The target is DNA polymerase III subunits gamma and tau from Roseivivax marinus, and the binder is a nanobody. Residues are numbered sequentially along each chain.

Target sequence: MEFSVKEDVEGTQNEVFDALGDLEAIERAAMRRGVEISRTDPPGGPGEGSTWAVRFRYRGRMRDAEITLTEYAPPQRMACLAHSGGLDVRTVLDVVALSRTRTRIAADTVLMPRTLSARLLVQSLKLARSSITKRMKARSTEFARDLETRIRRAG

Starting nanobody: QVQLQESGGGLVQAGDSLRLSCAASGRTRSINIMGWFRQAPGKEREFVAASVNPTLMLDSVKGRFTISRNNAKNTVYLQMNSLKPEDTAVYYCVAVVLDIDEDPDVIDVYMYWGQGTQVTVSS

The predicted pose of the binder on its target:
């Protein structure tokens, strides 16, 4: 099951990529929402191979996830792989310069169930595809506007 | 709360047919999907079929098994034809409830399982 979203933002390709890759800002935002998150970096520091252990509450139940930054190619591309229960989720972010001051963020997500329960979950989510797509677009639009604000404040 | 009761399992010969039934009770209006999983001895539970449009079916049973659902009776059926010894397993009914409520950030998925019914296919 695959999802794609695109958002065009004010900012240079480098500014947008750097904002997307601000791992500490992402971690702080998660912690403000009550998410337990910790990162382990490879030798040489944060980047490709960095891994997060994530624990969060959802509808009264504690959930665990492991996220790995599998590709880090500034200023153009990042990819990550998340494992949670029996579900794997791959996300690829492409950062495409449209002009000197406008940049496109394209996010492509693939859900890969590894267990029978996850398989049924993914099939169930297909029944709500239009609702999920609408919610993802609303979220990506909010994210894009917040990202533009962060870029402007840094500049 | 949803409760599921399977029936129709048993001991049969290779080539025979069986029809499994699963009746749901409780808050059945909220059930979006009904389906079947199976678990053979010493193996992990595997997906068999889900009553969706188009129907989802495990490749190894495609053409031999048919799933159907009677929404008025809150019952799902698995018609199993041309049974093979490899089909021997405990068959579990599942009901999936999607909760797309007032909270725009959350889609809740609840899965309810039956107790299972044994199907044994002798050669």
């Amino acid at each position: 099951m695959e999802f794609s979203v695109k958002e065009d933002v004010e900012g240079t390709q480098n500014e947008v990529f750097d904002a997307l890759g601000d791992l500490e800002a992402i971690e702080r935002a998660a912690m403000r929402r009550g998410v337990e998150i910790s990162r382990t970096d490879p030798p040489g520091g944060p980047g490709e191979g960095s891994t997060w252990a994530v624990r969060f509450r959802y509808r009264g139940r504690m959930r665990d996830a492991e996220i790995t930054l599998t590709e880090y190619a500034p200023p153009q591309r990042m990819a990550c792989l998340a494992h949670s229960g029996g579900l794997d989720v791959r996300t690829v972010l492409d950062v495409v310069a449209l002009s000197r001051t406008r940049t496109r963020i394209a996010a492509d997500t693939v859900l890969m169930p590894r267990t029978l329960s996850a398989r049924l979950l993914v099939q169930s989510l297909k029944l709500a595809r239009s609702s999920i797509t609408k919610r993802m677009k609303a979220r990506s639009t909010e994210f894009a506007r917040d990202l533009e604000t962060r870029i402007r404040r840094a500049g | 709360q949803v409760q599921l009761q399977e029936s129709g399992g048993g001991l049969v010969q290779a080539g025979d047919s069986l029809r499994l039934s699963c009746a749901a009770s409780g808050r059945t209006r909220s059930i979006n999907i009904m389906g079947w999983f199976r678990q053979a001895p010493g193996k992990e539970r595997e997906f068999v079929a889900a009553s969706v449009n188009p129907t989802l079916m495990l490749d190894s049973v495609k053409g031999r098994f048919t799933i159907s659902r009677n929404n008025a009776k809150n019952t799902v059926y698995l018609q199993m034809n041309s049974l093979k010894p490899e089909d021997t397993a405990v068959y579990y009914c599942v009901a999936v409830v999607l909760d797309i409520d007032e909270d725009p950030d959350v889609i809740d998925v609840y899965m309810y399982w039956g107790q299972g019914t044994q199907v044994t296919v002798s050669s």

Everything below, structures and binding effects alike, is a computational prediction and not an experimental measurement.

What happens if N53, a CDR2 residue of the nanobody, becomes tyrosine? For the candidate N53Y the predicted effect is neutral, so the starting design remains the best design so far. N53 has no steady contact with the target, and Y53 manages only a marginal touch on the target's Q123. Around it, binder residues I33 and F47 gain contact with the target's L120, while F37 gives up L116 and V106 gives up Y58. A large aromatic ring probably adds little where it finds so little surface to cover.

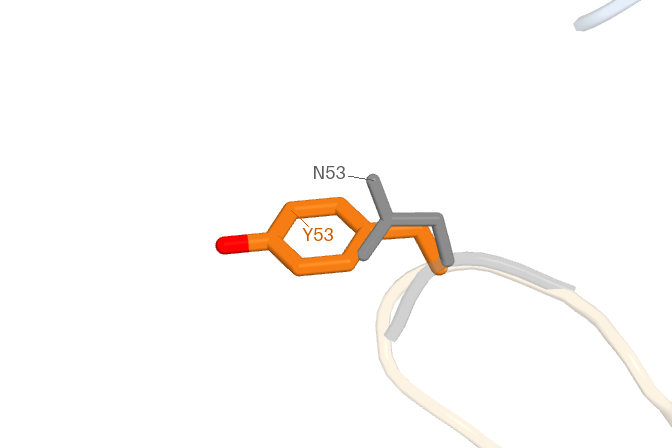
Close-up of N53Y, with the old nanobody side chain in gray and the new one in orange; target residues would be blue, but none is close enough to be drawn. In every panel, a dashed line is a polar contact in that particular model; some don't hold up in repeat predictions, and the text doesn't count them.

Does D108, in CDR3, need its negative charge? The candidate D108M puts a neutral, flexible methionine there, and the predicted effect is again neutral; the starting design is kept. D108 hydrogen-bonds to the target's Y58 and forms a salt bridge with its R59. M108 loses both but still rests against Y58. One plausible reading is that methionine's greasy contact with the tyrosine makes up for the lost charge pairing.

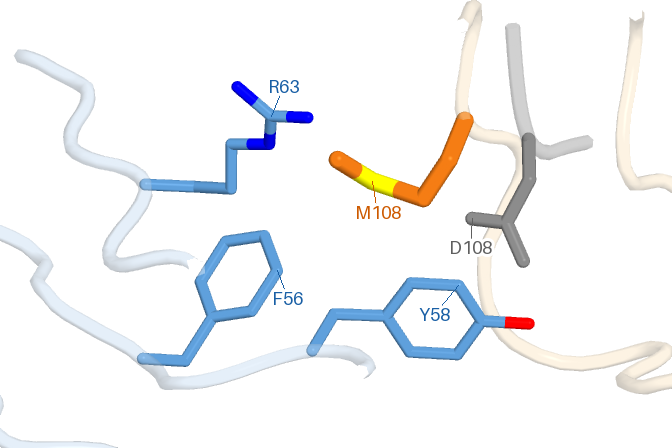
Close-up of D108M, with the target's F56, Y58 and R63 drawn.

Can a bigger side chain at the CDR3 position 111 cover more of the target's helical surface? With the substitution M111W, the predicted effect is neutral, and the best design so far does not change. M111 touches three target residues, S117, L120 and L121, whereas W111 keeps only L120. Elsewhere, N32 picks up L127 and I33 picks up L120 and Q123, but L56 lets go of Q123. Tryptophan is larger, yet its rigid ring may be less able than methionine to follow several neighbors at once.

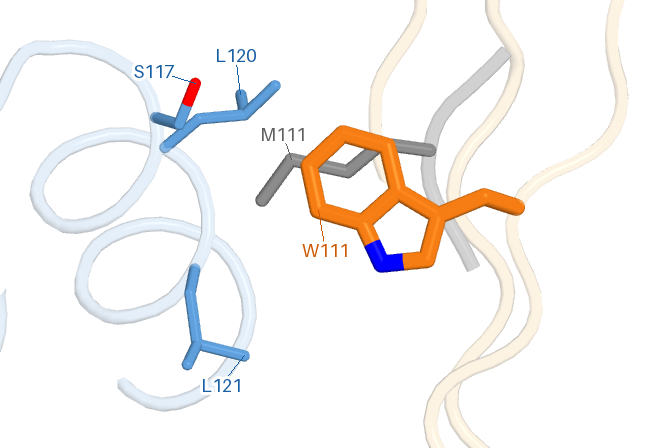
Close-up of M111W, with the target's S117, L120 and L121 drawn.

How does CDR3 respond if V96 grows by a single carbon? The candidate V96I has no clear predicted effect in either direction, so it is not carried forward. Both valine and isoleucine lie against the target's L120. The nearby binder residues V94 and M111 lose their contacts with that same leucine, and M111 also loses L121. The substitution keeps the position aliphatic and changes its size only slightly, which fits the flat result.

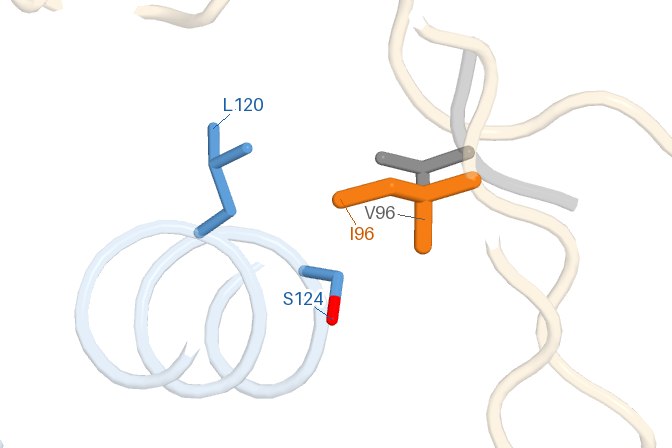
Close-up of V96I, with the target's L120 and S124 drawn.

Would an aromatic ring serve better than isoleucine at position 107, also in CDR3? For I107F the predicted effect is neutral, and the starting design stays in place. I107 sits against the target's I132 and R135. F107 keeps I132, exchanges R135 for L125, and gains a hydrogen bond from its backbone to Y58. The binder's D99 also forms a salt bridge with R59 in this model, while F37, L56 and V94 each lose a contact. Both side chains are hydrophobic, so either can plausibly cover I132.

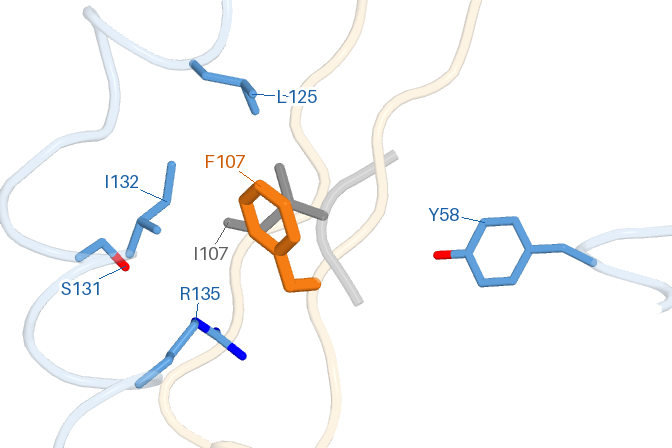
Close-up of I107F, with the target's Y58, L125, S131, I132 and R135 drawn.

What if D99, a CDR3 residue with no steady target contact, is replaced by tyrosine? The predicted effect of D99Y is positive, and this candidate becomes the best design so far. Y99 makes no steady contact either. The changes appear elsewhere: F37 moves from the target's L116 to S117, L98 gains A128, and D105 gains R135, while L56 loses Q123 and V94 loses L120. These contacts do not explain the gain. The target surface here is rich in arginine, so removing a negative charge is not an obvious benefit.

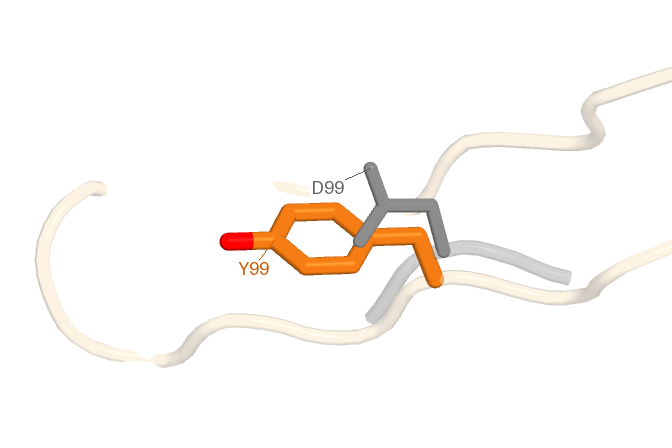
Close-up of D99Y; no target residue is close enough to be drawn.

With Y99 in place, how much side chain does L98 need? Cutting this CDR3 leucine back to alanine, L98A, has a negative predicted effect, and the D99Y design is retained. L98 lies against the target's L127 and A128. For the alanine version the model does not settle on a reliable binding arrangement, so its new contacts cannot be read. Alanine is hydrophobic but small, and it probably leaves part of this greasy patch uncovered.

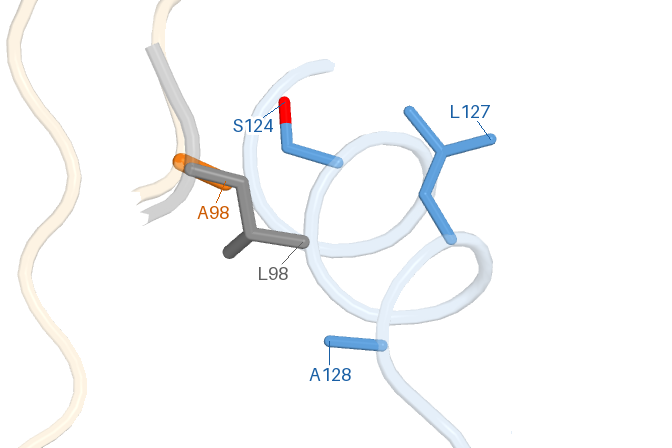
Close-up of L98A, with the target's S124, L127 and A128 drawn.

Could a polar ring take over from leucine at the same position? The candidate L98H also has a negative predicted effect, and the best design so far is unchanged. The leucine's contacts with L127 and A128 are again the ones at stake, and again the predicted placement of the variant is too uncertain to interpret. Histidine is more polar than leucine, which likely makes it a poorer partner for these two hydrophobic residues.

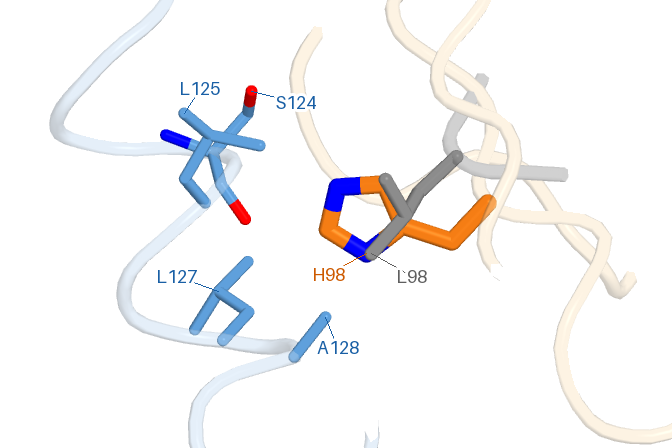
Close-up of L98H, with the target's S124, L125, L127 and A128 drawn.

Does the length of the acidic side chain matter at position 102 in CDR3? Shortening glutamate to aspartate, E102D, gives a neutral predicted effect, so E102 is kept. E102 forms a salt bridge with the target's K134, and D102 forms one with R135 instead. The negative charge is preserved and finds another basic partner close by, which may be why the shorter side chain costs nothing visible.

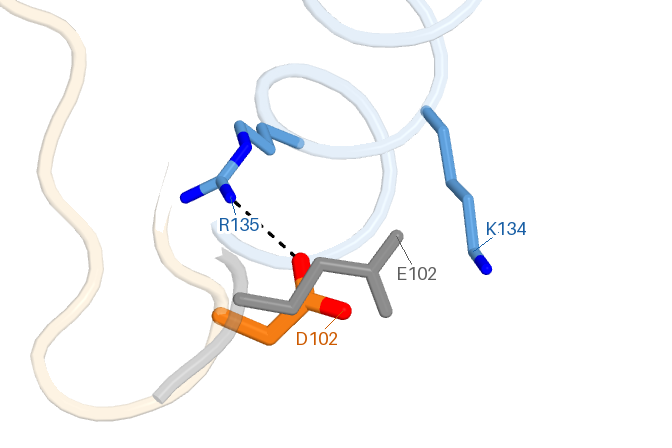
Close-up of E102D, with the target's K134 and R135 drawn.

What does L56 contribute from CDR2? Trimming it to alanine in L56A has a negative predicted effect, and the best design so far keeps its leucine. In that design L56 reaches the target's R119 and L120. The alanine variant yields no dependable model of the bound state, so what replaces those contacts is unknown. The likely loss is hydrophobic bulk, since alanine has too little side chain to cover the same area.

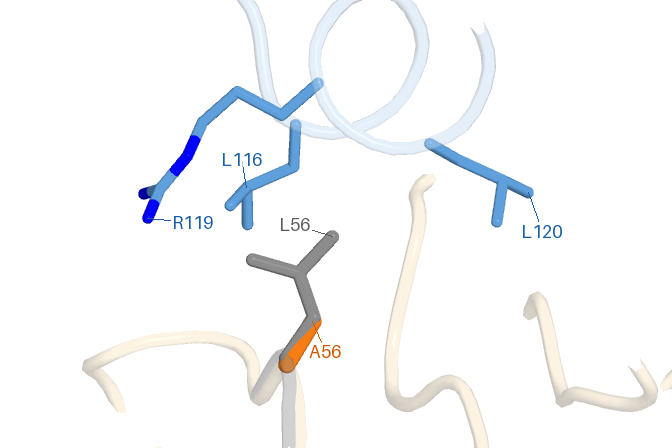
Close-up of L56A, with the variant laid onto the earlier design's pose and the target's L116, R119 and L120 drawn.

V96 accepts one extra carbon without a clear effect, but will it accept a full aromatic ring? For V96Y the predicted effect is negative, and valine stays. V96 lies against the target's L120, and the tyrosine variant has no trustworthy predicted pose to compare with it. Tyrosine is far larger than valine or isoleucine and carries a polar hydroxyl, so the space beside L120 may suit only a compact aliphatic group.

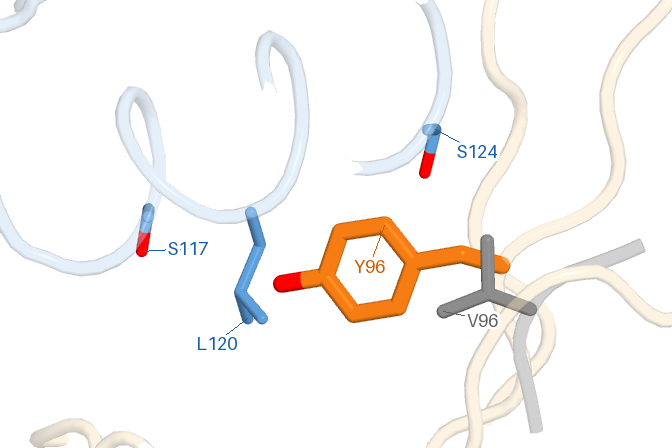
Close-up of V96Y, with the target's S117, L120 and S124 drawn.

Is there room for phenylalanine at I100, in the middle of CDR3? The predicted effect of I100F is negative, and the substitution is not adopted. I100 makes only light contact with the target's A128 and S131. Once phenylalanine is introduced, the model no longer commits to one way of docking. Both residues are hydrophobic, so shape is the more probable problem: a flat, bulky ring may not fit where isoleucine only grazes the surface.

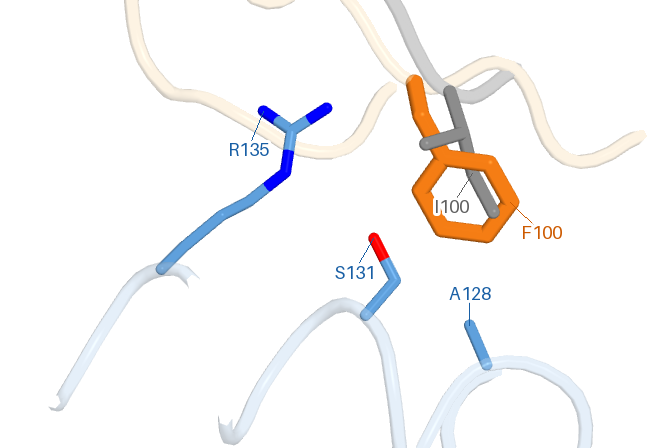
Close-up of I100F, with the target's A128, S131 and R135 drawn.

If alanine is too small and histidine too polar at position 98, does a large hydrophobic ring work? The candidate L98F has a negative predicted effect too, and leucine remains in the best design so far. The contacts at risk are once more those with L127 and A128, and the phenylalanine variant's own contacts stay unresolved. Greasiness alone is apparently not enough here; leucine's branched, medium-sized shape may matter as well.

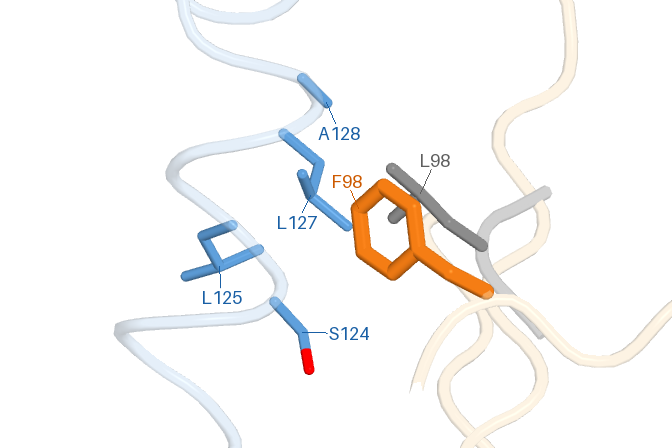
Close-up of L98F, with the target's S124, L125, L127 and A128 drawn.

What changes when N32, in CDR1, becomes threonine? The predicted effect of N32T is strongly positive, and the candidate, which still carries Y99, is the new best design so far. N32 rests against the target's L127; T32 keeps that contact and adds a hydrogen bond to S124. A50 also gains L120 and V96 gains L121, although I33 and L98 lose L127 and D108 loses its salt bridge with R59. Threonine has both a hydroxyl and a methyl group, which plausibly suits a serine beside a leucine.

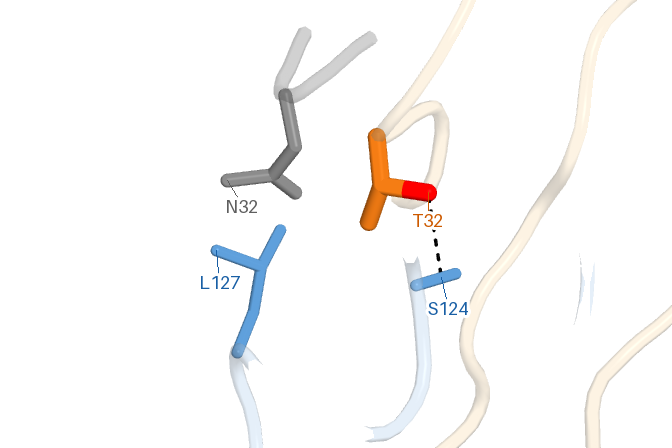
Close-up of N32T, with the target's S124 and L127 drawn.

Can V106, in CDR3, be lengthened to leucine? For V106L the predicted effect is negative, so valine is retained. Both side chains lie against the target's Y58, and the direct contact looks preserved. What disappears is the contact between the binder's Y99 and that same tyrosine. The larger leucine may crowd the aromatic neighbor that shares Y58 with it.

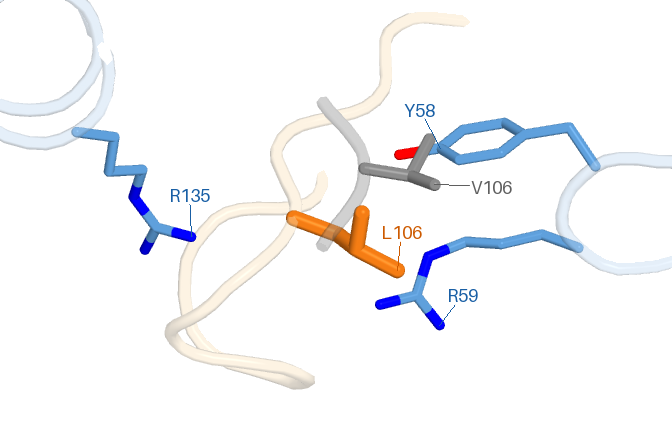
Close-up of V106L, with the target's Y58, R59 and R135 drawn.

Would tryptophan at position 104 get more out of Y58 than proline does? The candidate P104W has a strongly negative predicted effect, and P104 stays. Proline only brushes the target's Y58, while W104 makes a fuller contact with it. L56 also gains R119 and L98 gains S124. Against that, T32 loses its hydrogen bond to S124, A50 loses L120 and V96 loses L121. The bulky ring probably wins its local contact at the expense of the wider fit.

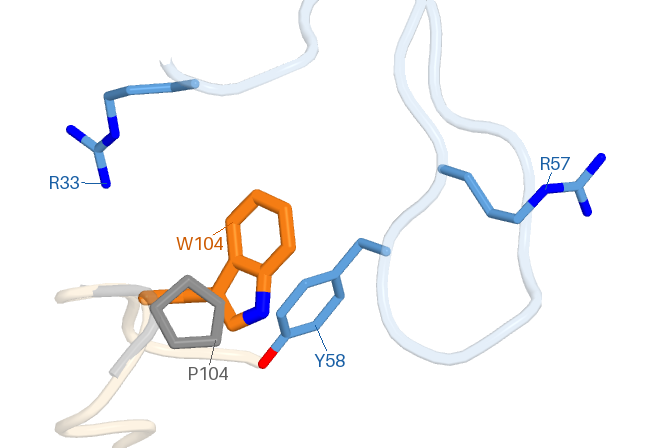
Close-up of P104W, with the target's R33, R57 and Y58 drawn.

Does N53Y behave differently now that the nanobody carries T32 and Y99? The predicted effect is neutral here as well, and N53 is kept. Neither asparagine nor tyrosine has a steady target contact at this CDR2 position, and no other contact shifts. With nothing nearby to engage, the added ring has little to act on.

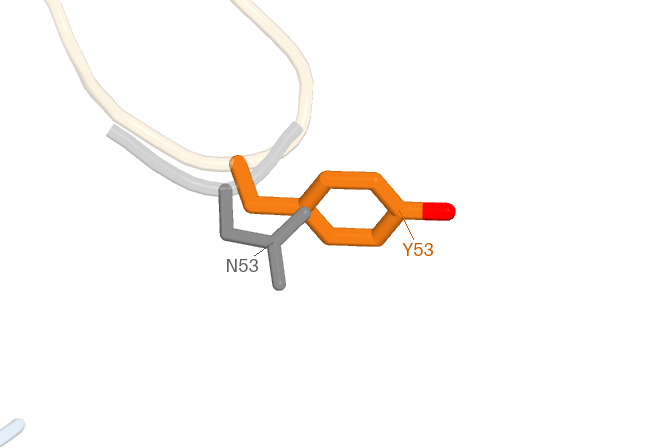
Close-up of N53Y in the nanobody carrying T32 and Y99; no target residue is close enough to be drawn.

The overall best is the starting nanobody with D99Y/N32T, and its predicted effect relative to the start is strongly positive. Confidence in its modelled interface is moderate.

Final nanobody: QVQLQESGGGLVQAGDSLRLSCAASGRTRSITIMGWFRQAPGKEREFVAASVNPTLMLDSVKGRFTISRNNAKNTVYLQMNSLKPEDTAVYYCVAVVLYIDEDPDVIDVYMYWGQGTQVTVSS

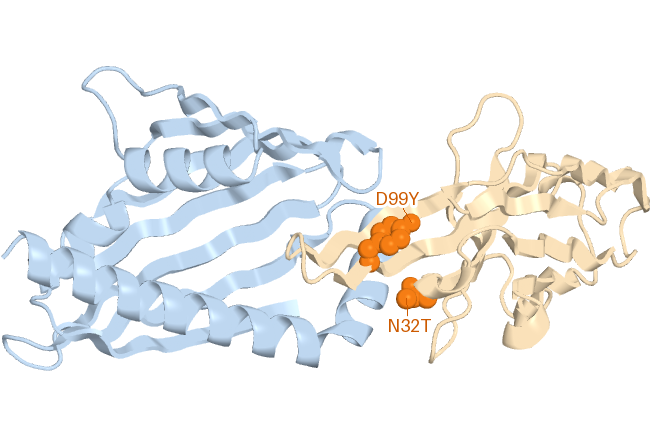
The whole final complex, with the target in pale blue, the nanobody in pale orange, and the side chains that differ from the start shown as orange spheres.

What do the predictions favor in a binder for this target? First, a compact hydrophobic face against the helical residues L120, L121, L127 and A128. Position 98 wants leucine, since alanine, histidine and phenylalanine all do worse. Position 96 wants a small aliphatic residue: valine or isoleucine, not tyrosine. Position 56 favors leucine over alanine, though that was tested before T32 was present, and position 100 favors isoleucine over phenylalanine.

Second, a small side chain at position 32 that can both hydrogen-bond to S124 and touch L127. Threonine does this, and it accompanies the largest predicted gain.

Third, a well-fitted CDR3 around Y58. Tyrosine at 99 is favored over aspartate, for reasons the contacts leave unclear, with valine at 106 and proline at 104 beside it. Acidic residues suit the arginines nearby: in the final model D101 pairs with R59, and D105 with R135 and R139, though neither position was varied. Not every charge is essential, because D108M is neutral, while E102D shows that either acid can serve at 102.

Positions 53, 107 and 111 tolerate the larger aromatics tried there without clear benefit. The main thing to avoid is bulk added for its own sake: at 96, 98, 100 and 104 a large ring is predicted to hurt, even where, as with W104, it gains a contact of its own.